Engineer: The target is isoleucine--tRNA ligase from a marine sediment metagenome: MPGYVVSSEGNYAVAVPTEISPELASEGMAREIVHRLQIMRRSAGFDIADYIVTYYQGEAYVRQVMEEFADYIKQETLSKELVEGVPEEDVFTESHKLGGYDILLGVRKGAVY

The starting nanobody, numbered sequentially along its chain, is: QVQLQESGGGLVQPGGSLRLSCAASGRTFGTILSSWFRQAPGKEREFVAVAVRSTGATFYADSVQGRFTVSRDDAKNTVYLQMNSLKPEDTAVYYCAIYVRERGGSTKAYWGQGTQVTVSS

Predicted structure:
Amino acid sequence: MPGYVVSSEGNYAVAVPTEISPELASEGMAREIVHRLQIMRRSAGFDIADYIVTYYQGEAYVRQVMEEFADYIKQETLSKELVEGVPEEDVFTESHKLGGYDILLGVRKGAVY
Amino acid sequence: QVQLQESGGGLVQPGGSLRLSCAASGRTFGTILSSWFRQAPGKEREFVAVAVRSTGATFYADSVQGRFTVSRDDAKNTVYLQMNSLKPEDTAVYYCAIYVRERGGSTKAYWGQGTQVTVSS
Repeated sequence: MPGYVVSSEGNYAVAVPTEISPELASEGMAREIVHRLQIMRRSAGFDIADYIVTYYQGEAYVRQVMEEFADYIKQETLSKELVEGVPEEDVFTESHKLGGYDILLGVRKGAVY
Repeated sequence: QVQLQESGGGLVQPGGSLRLSCAASGRTFGTILSSWFRQAPGKEREFVAVAVRSTGATFYADSVQGRFTVSRDDAKNTVYLQMNSLKPEDTAVYYCAIYVRERGGSTKAYWGQGTQVTVSS
């Protein structure tokens, strides 16, 4: 059951829903995804101005974030496309766990615009 | 440097089940992903399922979620796709692919030759 945490530390003494407002949590997830993609661009050796194609695969929540924040993510990572799935070609790929959600990300250089 | 051989395809009735196998040989150290794709006649190849080696996480295309299960047997160097509740729309050539992190950090995808699955009454 996602969104519930039981804690015995000083701030919590009972099981409560830990889901922050959907908008705040989704925005935070989108920023973290952008951060990871920016690192992956550097790790893959891409130039700062290269446009890329970004691949993602994840749980339903992650997919919703990618859809909701698509314009933001594309702009911040210079992604010309966000493609759900696993790429068929050789693509720099990393798996991540962000906010407890598994996500698979991939990046490749895109064709000149 | 990596060879993949799919098996287990065939003709099955709607609602039936099949289990595909993909036996890997060669330099499979550094495998990070094990995946299945499919290609129906006249269509582009599409993603079906993937297993992440490091975490055990699995992901599926929406069209197969809840019906297909990908798994690995590391001792046999084999990837499986259990296909339940098969529909005519699942008719395709199924391809196994593994992704191997090579020295120097690059990732290389290796593909099998495919196995035919036909779902027909």

Analyst: Every structure and binding effect here is computed rather than measured.

Engineer: Quick check on F59G, in the binder's CDR2: predicted gain, loss, or wash?

Analyst: A loss. Glycine removes the aromatic ring and frees the backbone, but neither version has a reliable placement on the target, so contacts can't explain the result. The starting design remains the template, the best so far and the base for the next change.

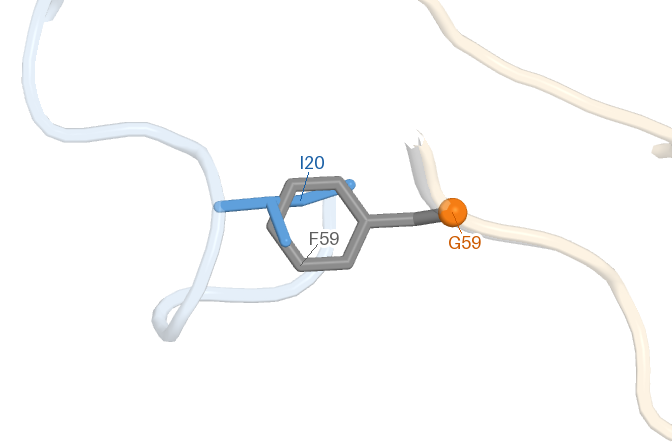
F59G near target I20, with the old binder laid onto the new pose, the old side chain in gray, the new residue in orange and the target in blue. These views use one predicted model apiece and draw its polar contacts as dashes; only those that persist from model to model count as bonds in the text.

Engineer: Assume T107A is introduced in CDR3. Is binding predicted to drop?

Analyst: No, it's predicted to rise sharply. The binder now settles into a definite pose, with the backbone of A107 hydrogen-bonded to the backbone of V91, on a target strand. Such a bond needs the main chains to come close, and a small methyl side chain probably makes that easier to accommodate than branched threonine does. T107A enters the template.

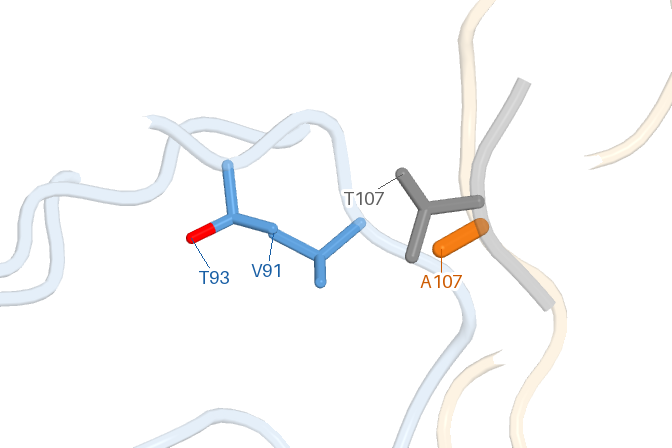
T107A with target V91 and T93.

Engineer: Would you keep or drop Y99F, also in CDR3?

Analyst: Drop it; predicted binding suffers badly. Binder Y99 rests against target V86 and V91 and hydrogen-bonds to the backbone of P87 in a target loop. Phenylalanine lacks only the hydroxyl, yet the variant has no dependable pose, which suggests that this hydrogen bond helps anchor the binder.

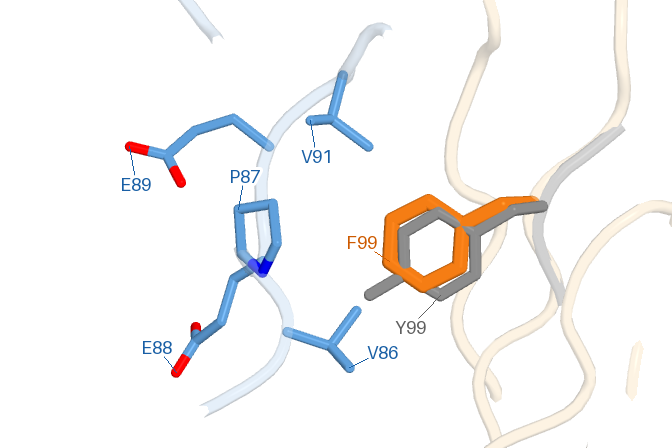
Y99F laid onto the earlier design's pose, with target V86, P87 and V91.

Engineer: Is S106I in CDR3 likely to hurt the interaction?

Analyst: No, it's predicted to help. Binder S106 only grazes target V91 and F92, whereas isoleucine packs against both and against D90. The larger nonpolar side chain seems to cover a hydrophobic patch that serine leaves mostly unused. S106I is carried forward.

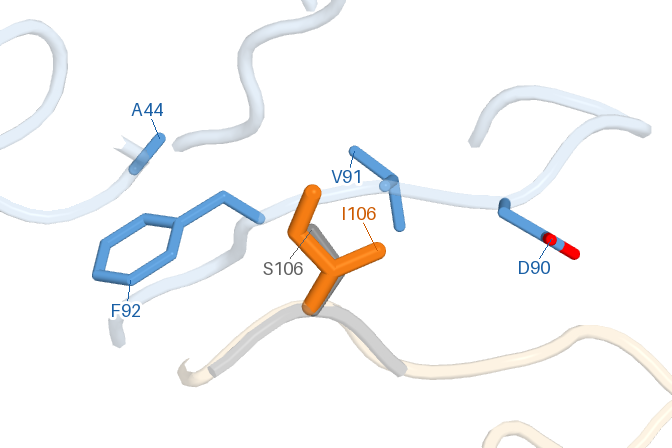
S106I with target A44, D90, V91 and F92.

Engineer: What's the prediction for Y99R: gain, loss, or wash?

Analyst: A large loss. Arginine hydrogen-bonds to the target backbone at P87 and E89, but gives up tyrosine's packing on V86 and V91. Elsewhere, binder L33 comes off target T93, binder V52 comes off target L104, and binder W111 loses its hydrogen bond to the backbone of target E88. Polar contacts alone apparently can't replace the ring, and the template keeps Y99.

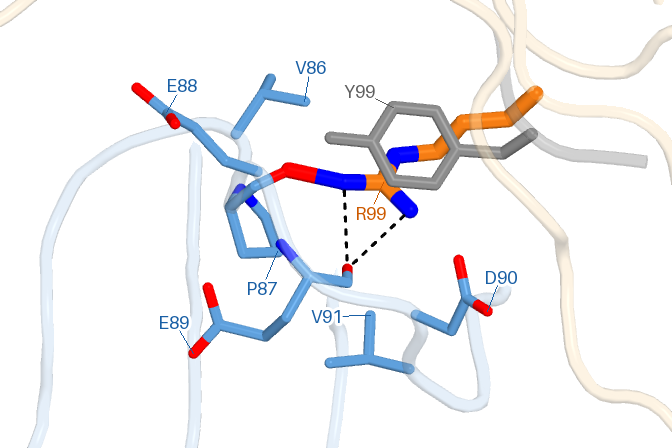
Y99R with target V86, P87, E89 and V91.

Engineer: Suppose G104I goes into CDR3. Does predicted binding fall?

Analyst: Yes, steeply. Binder G104 brushes S43 on a target helix, while isoleucine finds no lasting contact. Binder I32 also loses its packing on target T93, as does binder I106 on target D90 and V91. The bulky hydrophobic group may shift the loop and disturb its neighbours, so the template stays as it is.

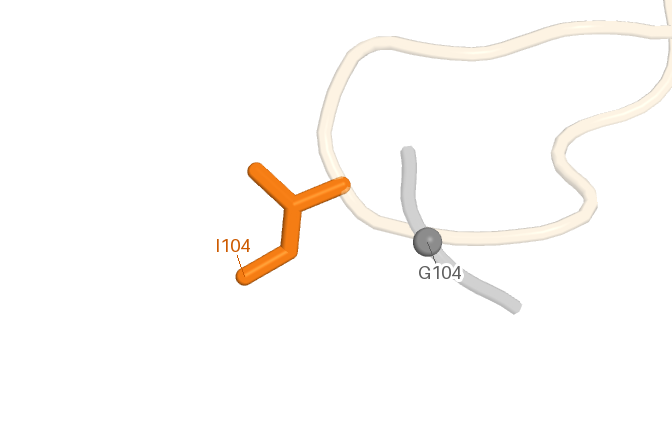
G104I with the old binder laid onto the new pose and no target residue near enough to draw.

Engineer: This round pairs Y99H with R101Y, both in CDR3. Keep the variant or drop it?

Analyst: Either way; predicted binding hardly shifts. Histidine retains packing on target V91, though not V86, and hydrogen-bonds to the backbone of P87 and E89. Binder R101 has only a glancing contact with target T93, and Y101 has no steady partner. Binder A109 gains packing on target E89. A polar ring may be a fair stand-in for Y99, but the effects of the two changes can't be separated. Neither enters the template.

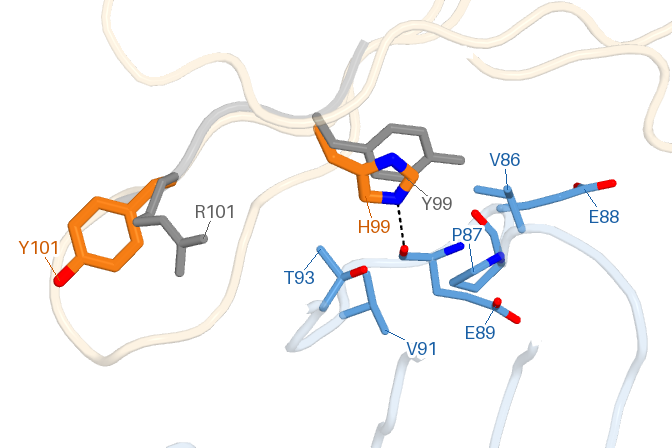
Y99H and R101Y with target V86, P87, E89, V91 and T93.

Engineer: Is F59Q likely to weaken the interaction?

Analyst: Yes, it's predicted to weaken it greatly. In the template, binder F59 lies across target Q57, G58, D102, I103 and L104, bridging separate stretches of the chain. With glutamine, the binder's placement becomes uncertain. A flexible polar amide probably can't supply the broad, flat packing surface of the ring. F59 stays.

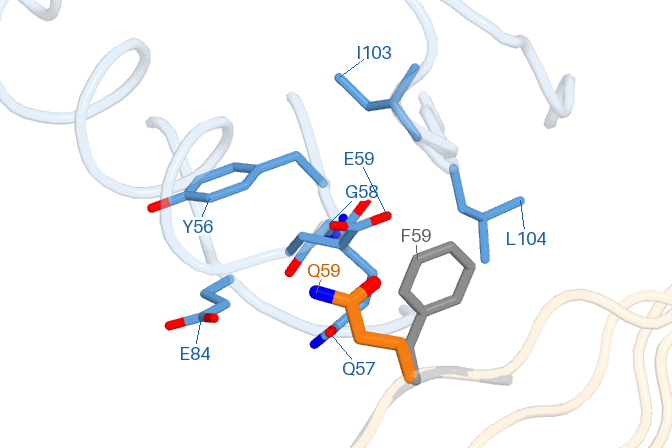
F59Q laid onto the earlier design's pose, with target Q57, G58, I103 and L104.

Engineer: Quick check on V52R in CDR2: is it a modelled gain, loss, or wash?

Analyst: A heavy loss. Binder V52 makes a hydrophobic contact with L104 on a target strand, and the arginine variant can't be placed with confidence. A long, charged side chain is presumably a poor fit where a compact one meets leucine. The template retains valine.

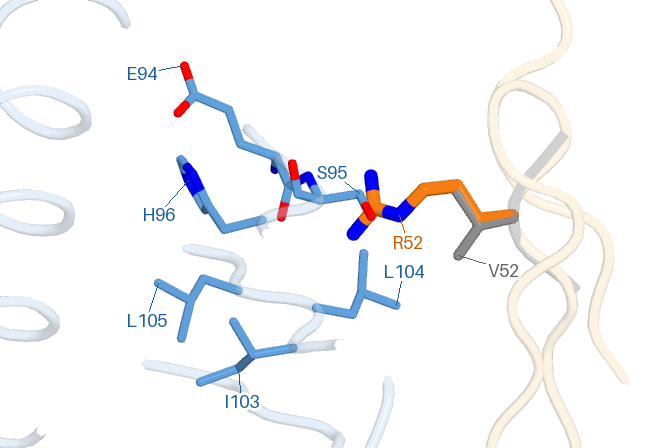
V52R laid onto the earlier design's pose, with target S95, H96 and L104.

Engineer: Assume A107I is introduced. Is binding expected to drop?

Analyst: Yes, it's expected to drop a long way. Binder A107 pairs its backbone with that of target V91, and with isoleucine no convincing pose emerges. Branched bulk beside the main chain may obstruct that close approach, which would fit the earlier advantage of alanine over threonine. The change is discarded.

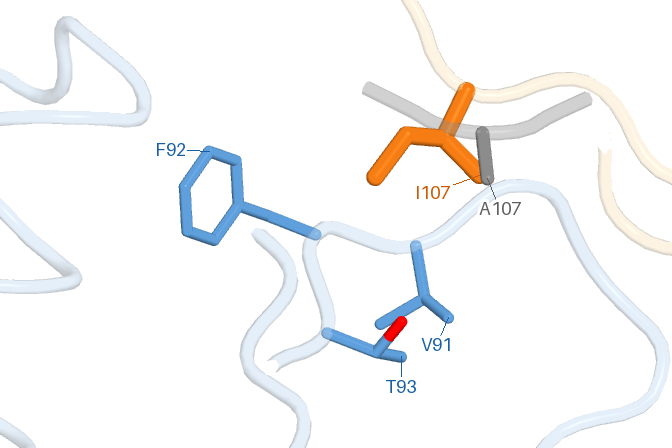
A107I with target V91, F92 and T93.

Engineer: And A107K: would you keep it or drop it?

Analyst: Drop it; computed binding is much poorer. Again the well-defined pose is gone, so the backbone bond to target V91 can't be counted on. Lysine is unbranched, and being positive it might seem suited to the nearby acidic target loop. That it fares badly too suggests that size matters here, beyond branching alone.

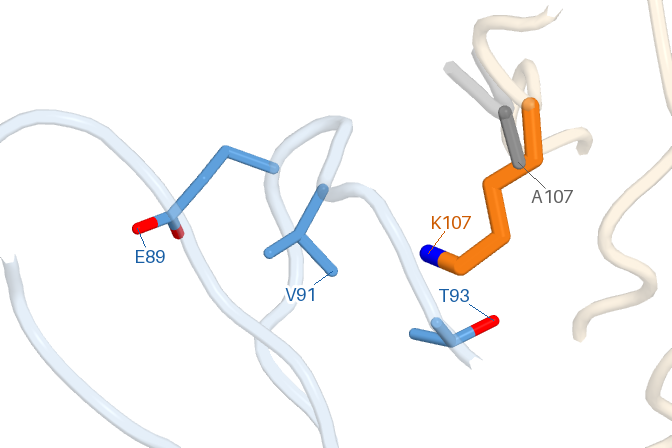
A107K with target E89, V91 and T93.

Engineer: Would Y99W be likely to hurt the interaction?

Analyst: Yes, the prediction is far worse. Tyrosine's packing on target V86 and V91 and its bond to the P87 backbone give way to an unsettled pose. Tryptophan is aromatic and can donate a hydrogen bond, but it is wider and its donor points elsewhere, so the likely problem is geometry. Y99 remains.

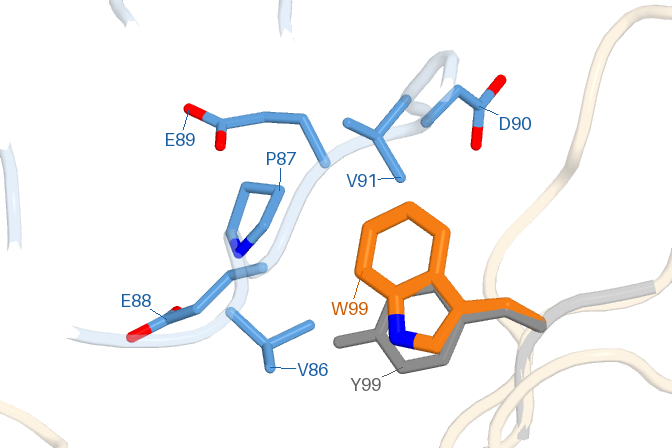
Y99W laid onto the earlier design's pose, with target V86, P87 and V91.

Engineer: K108R and A109P together in CDR3: predicted gain, loss, or wash?

Analyst: A gain. Binder K108 packs against target D90, and arginine keeps that contact while adding a salt bridge. Binder A109 has a backbone hydrogen bond to D90, which proline trades for packing on target E89. Further off, binder V52 moves from target L104 to S95, and binder W111 loses its bond to the backbone of target E88.

Arginine's charge pairing plausibly suits this acidic loop, and proline may stiffen CDR3, but neither change is tested alone. Both join the template.

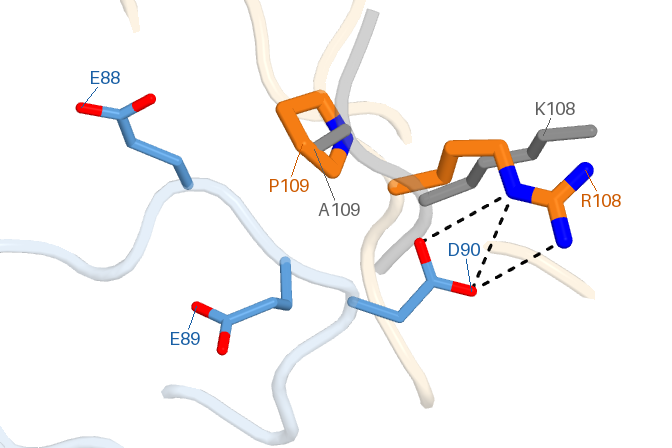
K108R and A109P with target E88, E89 and D90.

Engineer: If F59Y is introduced, is binding predicted to drop?

Analyst: Yes, and by a lot. Binder F59 sits against target Q57, G58 and D102 through L104, and adding just a hydroxyl leaves the binder without a trustworthy pose. The site may have no room for that group, or may bury it without a hydrogen-bond partner. The template keeps phenylalanine.

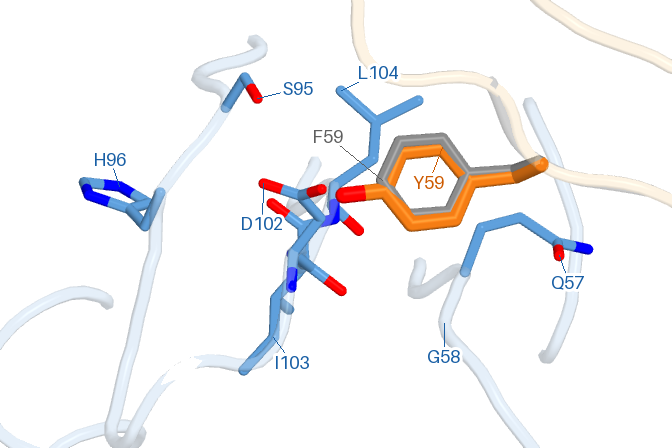
F59Y laid onto the earlier design's pose, with target Q57, G58, D102, I103 and L104.

Engineer: A107T restores the starting residue in the current template. Keep or drop?

Analyst: Drop it; predicted binding suffers greatly. Threonine preserves alanine's backbone pairing with target V91, and even adds packing and another hydrogen bond there. However, neighbouring binder I106 loses its packing on target V91 and F92. The extra bulk seems to be accommodated at the neighbour's expense, so a residue can gain contacts while the design gets worse.

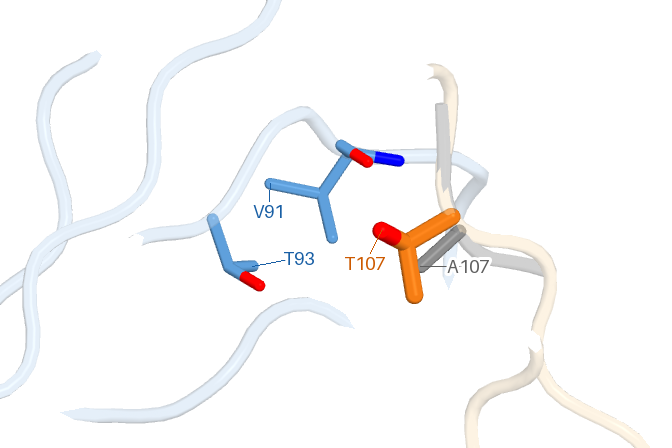
A107T with target V91 and T93.

Engineer: This round combines I32A in CDR1 with E102Q and G104T in CDR3. Is that likely to hurt?

Analyst: No, it's predicted to help. Binder position 32 gives up its packing on target T93, position 102 has no stable contact before or after, and T104 skims target S43 just as glycine does. The new contact is a hydrogen bond from binder R101 to the backbone of target T93.

Trimming I32 might make room for R101, and removing a negative charge might help near an acidic target surface, but the contacts don't show which change is responsible. All three are carried forward.

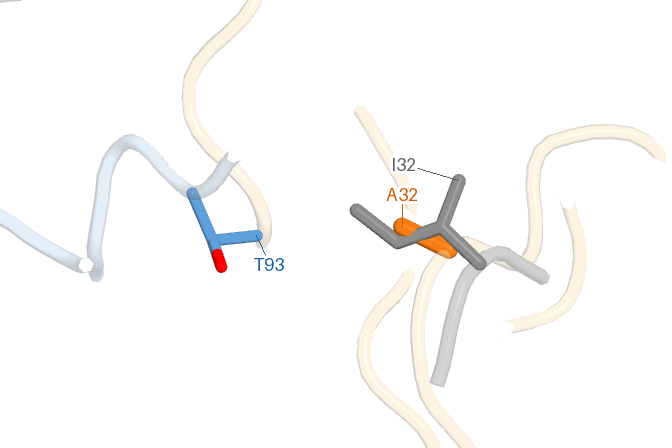
I32A with target T93.

Engineer: Which design is best overall?

Analyst: The one carrying I32A, E102Q, G104T, S106I, T107A, K108R and A109P. It has a confidently modelled interface and is predicted to bind far better than the start: QVQLQESGGGLVQPGGSLRLSCAASGRTFGTALSSWFRQAPGKEREFVAVAVRSTGATFYADSVQGRFTVSRDDAKNTVYLQMNSLKPEDTAVYYCAIYVRQRTGIARPYWGQGTQVTVSS

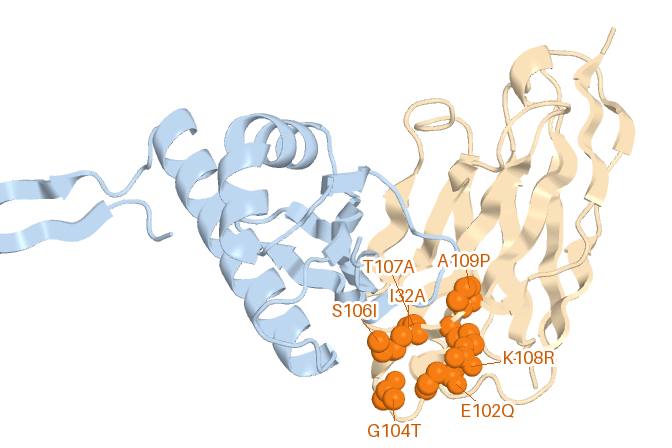
The whole final complex, with the target in pale blue, the binder in pale orange and the side chains that differ from the start as orange spheres.

Engineer: So what does this target want from a binder?

Analyst: The predictions favor a CDR3 that fits closely along target V86 through T93. That means hydrophobic I106 against target D90 and V91, and a small A107 whose backbone pairs with V91. Binder position 99 appears to need a modestly sized ring that can also hydrogen-bond to the backbone of target P87. Tyrosine fits, and histidine may too. Binder R108 and P109, favored as a pair, meet target D90 and E89, while binder R101 reaches the backbone of target T93.

In CDR2, they favor an unsubstituted phenyl ring at 59, spanning target Q57, G58 and D102 through L104, and compact V52 against target S95 and L104. Other binder contacts appear in the model but are never varied: L33 meets target T93 and L104; F37, F47 and V50 gather around target V86; and R45 forms a salt bridge with target E88.

The predictions argue against anything larger than alanine at binder 107, added polarity at 59, arginine at 52 and isoleucine at 104, although threonine is tolerated at 104 in combination. They also warn against treating aromatics as interchangeable: position 99 does badly with phenylalanine or tryptophan, and position 59 does badly with tyrosine.